User: What chemical problem does this site on a bacterial DUF1877 family protein pose?

Expert: It is a mostly helical surface where alanines, a glycine and isoleucines lie among charged and polar residues. A binder has to cover the nonpolar patches closely while giving nearby polar groups a partner or access to water.

User: The target sequence is: MGNKIHVAEVYQVKHHIFDNFNGKSDVINRMLAENCPGLSWEGEDVECSERLEVPRAELGDLIAKIASDKEDFEKWAKLYDIKESADEFIAIIAKWIAFSDQRNDFVVLSWH

The starting minibinder, 63 residues long, is: SEIEILKNMIETLKYFFKSPFFYLIANIFESMIEEDFEDEKIKKEAIEVLEEIIKEHEEYLNQ

How are substitutions in this binder judged?

Expert: Each step is compared with the parent, the best design so far. All structures and effects come from predicting and comparing interfaces, so nothing here is measured.

User: Binder E4, in helix 1, only grazes target Q102. Can you tell me whether E4R improves predicted affinity?

Expert: No, predicted affinity is steady, and the parent stays. R4 rests against Q102 but nears the target's R103, so repulsion may cancel the added contact.

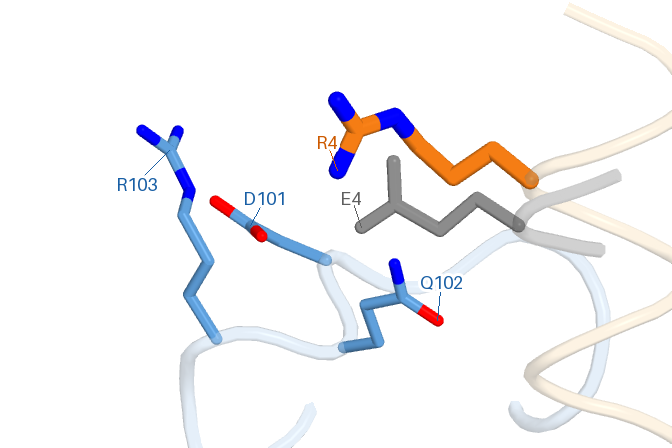
E4R near target D101, Q102 and R103, with the old side chain gray, the new one orange and target residues blue. These views use one predicted model apiece and draw its polar contacts as dashes; the description keeps to bonds found in a majority of the models.

User: N8, in helix 1, hydrogen-bonds to the backbone of target A98 and S100 and touches Q102. Tell me if N8L compromises modelled binding.

Expert: Yes, modelled binding is compromised. The binder cannot be placed reliably, probably because leucine's side chain cannot replace the amide's hydrogen bonds.

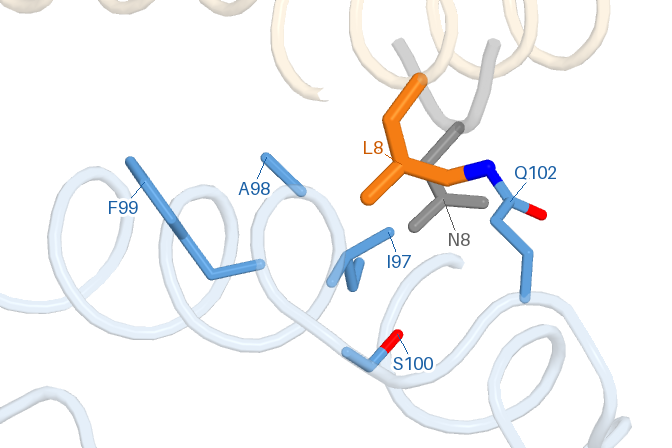
N8L near target A98, S100 and Q102.

User: K7, also in helix 1, lies against target Q102. If the binder carried K7Q, would predicted binding get stronger?

Expert: No, it is expected to stay about the same, so K7 remains. Glutamine adds a hydrogen bond to Q102, which may merely replace bonds to water.

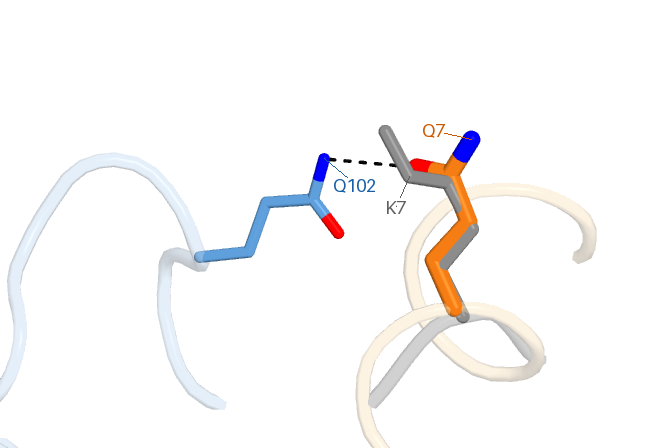
K7Q beside target Q102.

User: F16 in helix 1 covers target G60, and I28 in helix 2 meets target A91. Does F16I with I28M improve computed affinity?

Expert: No, computed affinity drops. No dependable arrangement emerges, so contacts cannot explain the loss or assign it to either substitution.

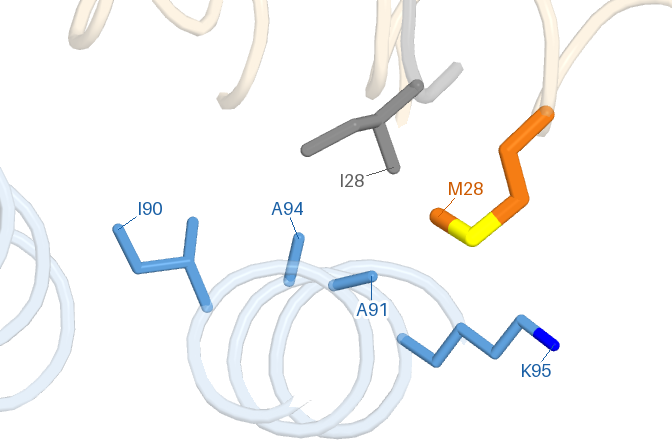
I28M near target I90, A91, A94 and K95.

User: Along helix 2, I28 meets target A91 and D36 brushes target F99. Tell me if I28F with D36E compromises predicted binding.

Expert: Yes, predicted binding suffers, and the binder's placement becomes uncertain. The ring may be too bulky, but the longer acid could also contribute.

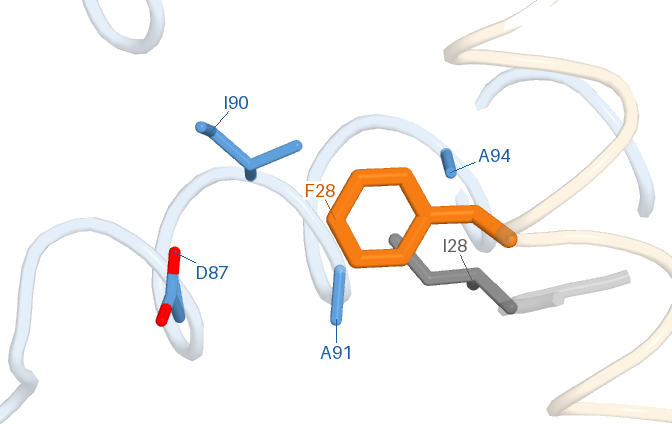
I28F near target D87, I90, A91 and A94.

User: M9, in helix 1, sits against target A98. With M9I, would modelled binding get stronger?

Expert: Yes, it is predicted to strengthen, and M9I enters the parent. I9 still touches A98, which binder M32 now reaches too. The less flexible isoleucine may organize the packing around this alanine.

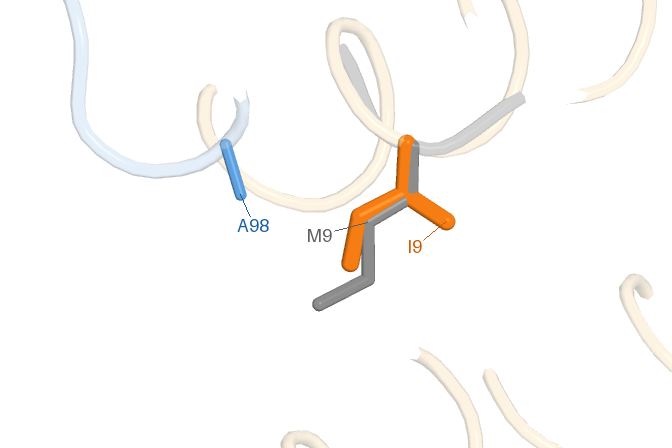
M9I beside target A98.

User: K14 in helix 1 has no lasting target contact, while M32 in helix 2 touches target K95, A98 and F99. Does K14L with M32I improve predicted affinity?

Expert: Yes, predicted affinity improves greatly, and both carry forward. L14 makes no stable contact, and I32 keeps K95 and F99. Binder N8 gains target R56, while binder I25 loses target I63. A better fit at 32 is plausible, though this step cannot separate the two substitutions.

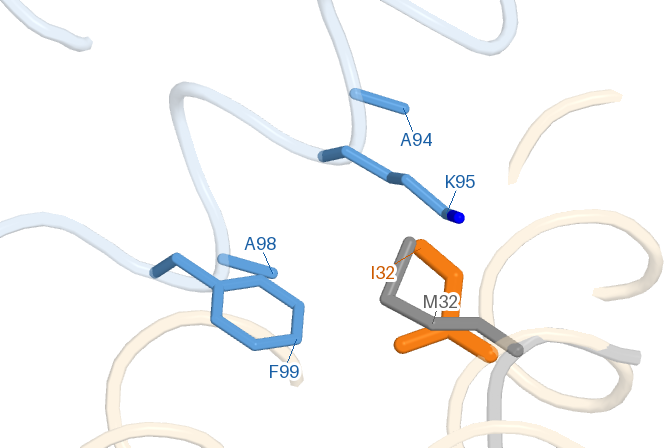
M32I near target A94, K95, A98 and F99.

User: I32 touches target K95 and F99, and D36 now forms a salt bridge with K95 and meets F99. Tell me if I32V with D36N compromises computed binding.

Expert: Yes, computed binding is compromised. Both positions keep their packing partners, but neutral asparagine loses the salt bridge. That loss, valine's smaller size, or both may be responsible.

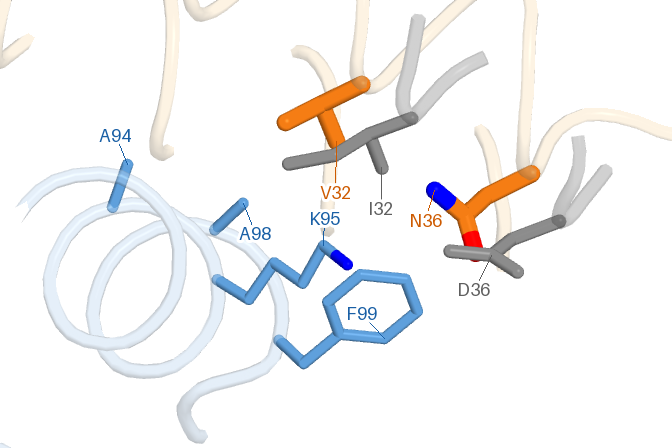
I32V and D36N near target K95 and F99.

User: Y15 in helix 1 touches target A57 and hydrogen-bonds to target D61, while F29 in helix 2 covers target A94. With Y15W and F29I, would predicted binding get stronger?

Expert: No, it is predicted to weaken sharply. W15 shifts to target R56 and A57, and I29 loses steady contact. Binder F37 gains target F99, but binder E4 and K7 leave target Q102, suggesting the pair disturbs how the helices sit.

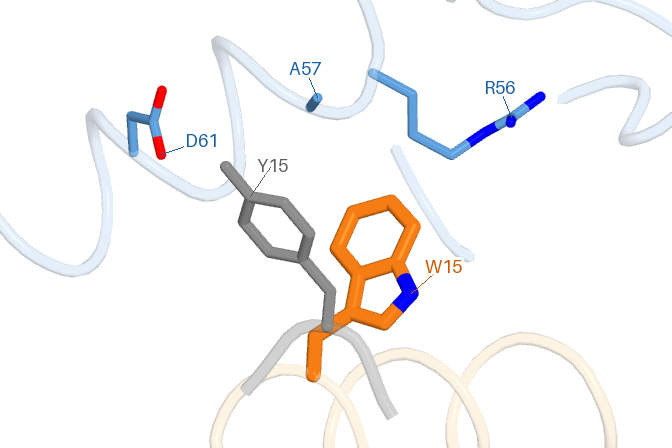
Y15W near target R56, A57 and D61.

User: Y15 spans target A57 and D61, and F21, in the binder's loop, covers target A64, A67 and S68. Does Y15K with F21L improve modelled affinity?

Expert: No, modelled affinity drops steeply. K15 only skims A57 and forms no salt bridge with D61, while L21 misses S68. Losing either broad ring could be costly.

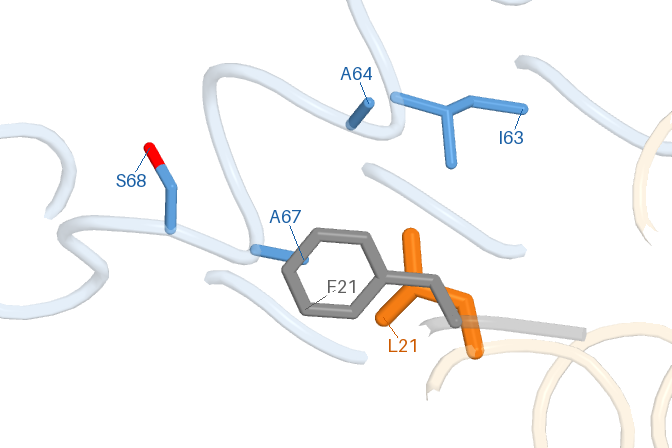
F21L near target A64, A67 and S68.

User: Tell me if F21I alone, on that same target patch of A64, A67 and S68, compromises predicted binding.

Expert: Yes, predicted binding is badly compromised. I21 gains target I63 but loses S68, and binder N8 leaves target R56. A compact, branched side chain apparently cannot cover the patch as a flat ring does.

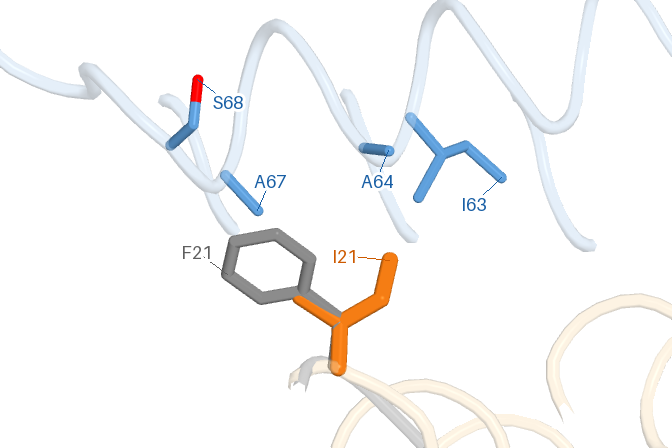
F21I near target I63, A64, A67 and S68.

User: I28 lies by target A91. If the binder carried I28W, would computed binding get stronger?

Expert: No, computed binding would weaken greatly. W28 reaches target D87, I90 and A91, so the contacts alone do not explain it. Every longer or bulkier replacement here accompanies a loss, which suggests limited room.

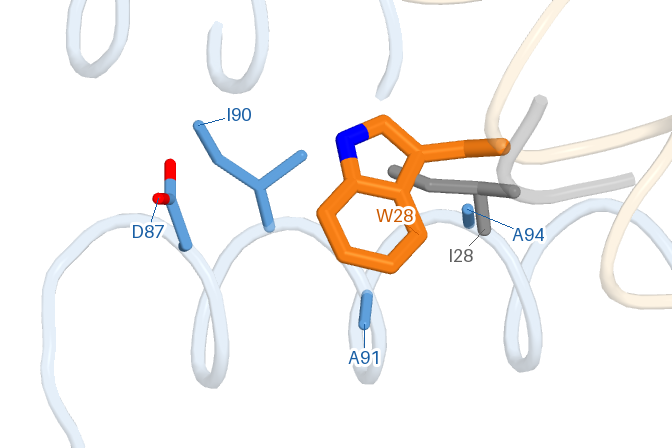
I28W near target D87, I90 and A91.

User: Returning to F21 and its target partners A64, A67 and S68, does F21L by itself improve predicted affinity?

Expert: No, predicted affinity falls sharply even with Y15 present. Leucine again misses S68, and binder E11 loses its salt bridge to target R56. As with isoleucine, hydrophobicity seems insufficient without the ring's reach.

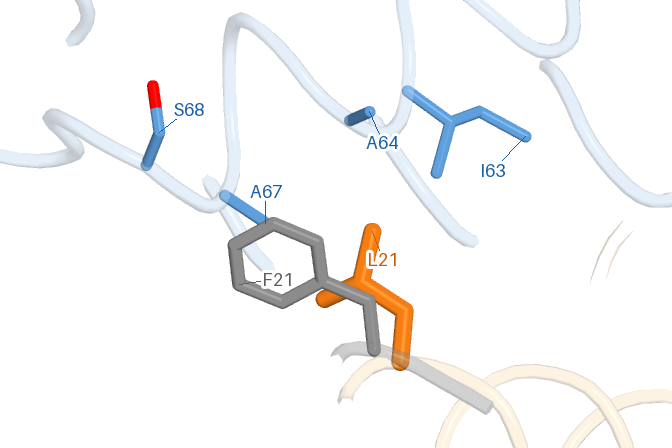
F21L near target I63, A64, A67 and S68.

User: Y15 contacts target A57 and D61. Tell me if Y15I alone compromises modelled binding.

Expert: Yes, modelled binding is severely compromised. I15 hardly reaches A57 and loses D61, and binder D36 loses its bridge to target K95. Tyrosine's shape, its hydroxyl, or both may matter.

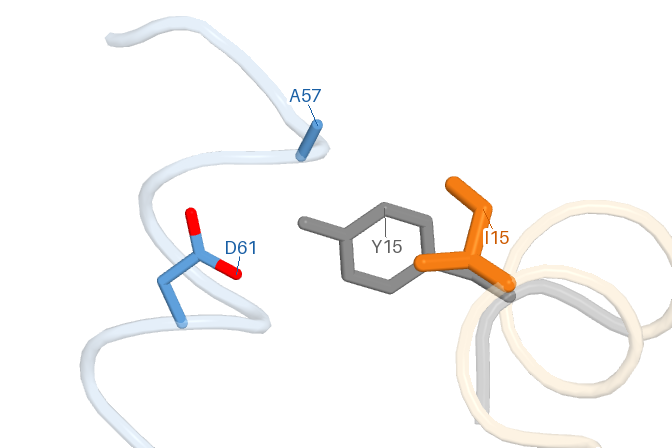
Y15I near target A57 and D61.

User: I32 rests on target K95 and F99. With the reversal I32M, would predicted binding get stronger?

Expert: No, it is expected to become much weaker, although methionine also touches target A94 and A98. Binder L14 is still present, so this isolates the value of isoleucine, which may fit with less loss of flexibility.

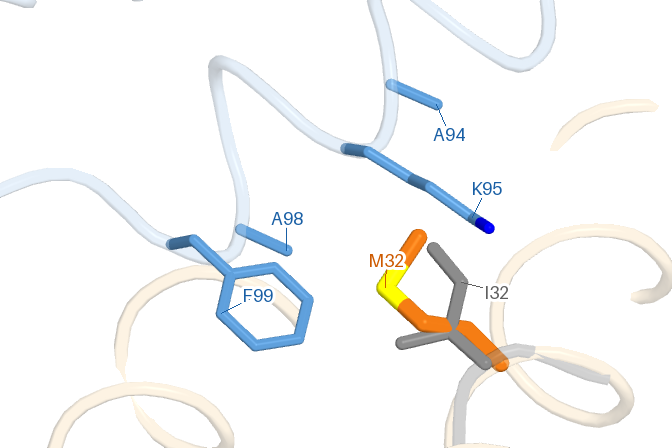
I32M near target A94, K95, A98 and F99.

User: I25, in helix 2, makes only glancing contact with target I63 and A94. Does I25F improve computed affinity?

Expert: Yes, computed affinity improves, and I25F joins the parent. The ring settles on target G60 and I63, probably filling space beside the glycine. Binder K7 and T12 lose target Q102 and I97 respectively. Binder Y15 also loses its hydrogen bond to target D61, so that bond appears dispensable.

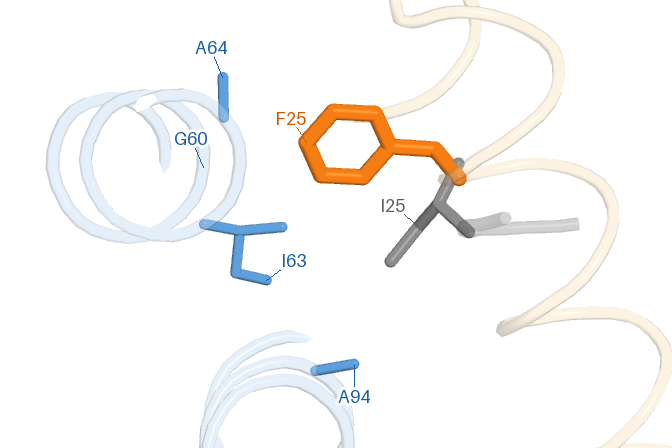
I25F near target G60, I63, A64 and A94.

User: F16 covers target G60 from helix 1. Tell me if F16D compromises predicted binding.

Expert: Yes, predicted binding is heavily compromised. Aspartate puts a negative charge near target D61, likely adding repulsion to the loss of nonpolar cover.

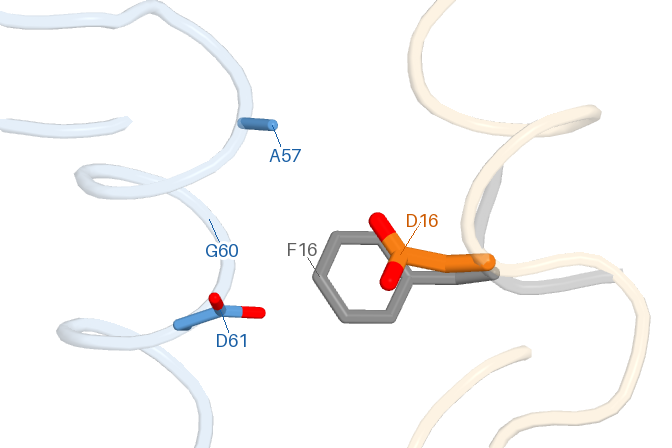
F16D near target A57, G60 and D61.

User: In helix 2, F29 touches target A94, and I32 now touches target A94 and K95. With F29M and I32V, would modelled binding get stronger?

Expert: No, modelled binding would weaken greatly. M29 reaches target A94 and I97, and binder E35 gains a salt bridge to K95, but V32 only grazes the surface. Looser packing at 32 or loss of the ring at 29 could be the cause.

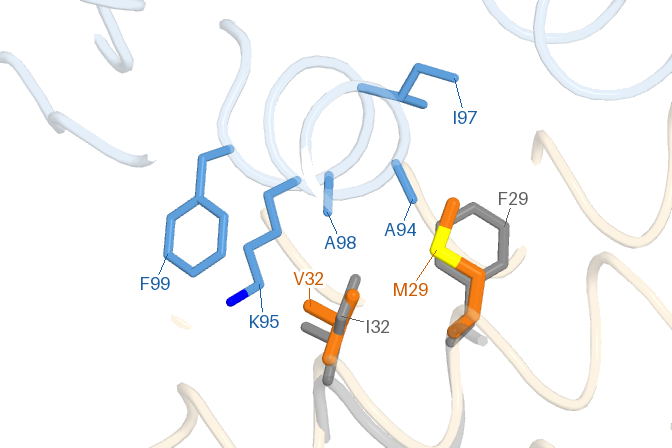
F29M and I32V near target A94, K95 and I97.

User: Which design is best overall?

Expert: The parent carrying M9I, K14L, I25F and M32I is predicted to bind far better than the start, with a confidently modelled interface. Its sequence is: SEIEILKNIIETLLYFFKSPFFYLFANIFESIIEEDFEDEKIKKEAIEVLEEIIKEHEEYLNQ

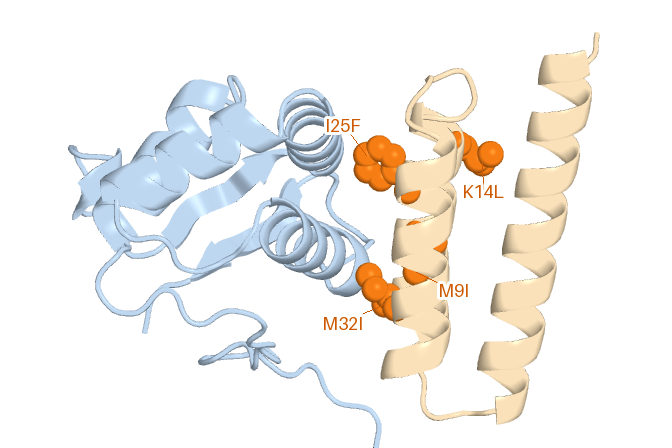
The final complex, with the target pale blue, the binder pale orange and side chains that differ from the start as orange spheres.

User: What does this target want from a binder?

Expert: The predictions favor aromatic rings over the target's small residues: Y15 on A57, F16 and F25 on G60, and F21 across A64, A67 and S68. Binder F29 on target A94 fits this pattern, though it is never changed alone. They also favor isoleucine over methionine at binder positions 9, against target A98, and 32, against target A94 and K95. Binder L14 has no demonstrated benefit of its own.

Among polar groups, they favor keeping binder N8, whose amide bonds to the target backbone. Binder E11 and D36 pair with target R56 and K95, although their separate value is untested.

The predictions argue against aliphatic replacements at binder positions 8, 15 and 21, an acid at 16, extra bulk at 28 and, less certainly, valine at 32. Matching the local shape appears to count for more than touching additional residues.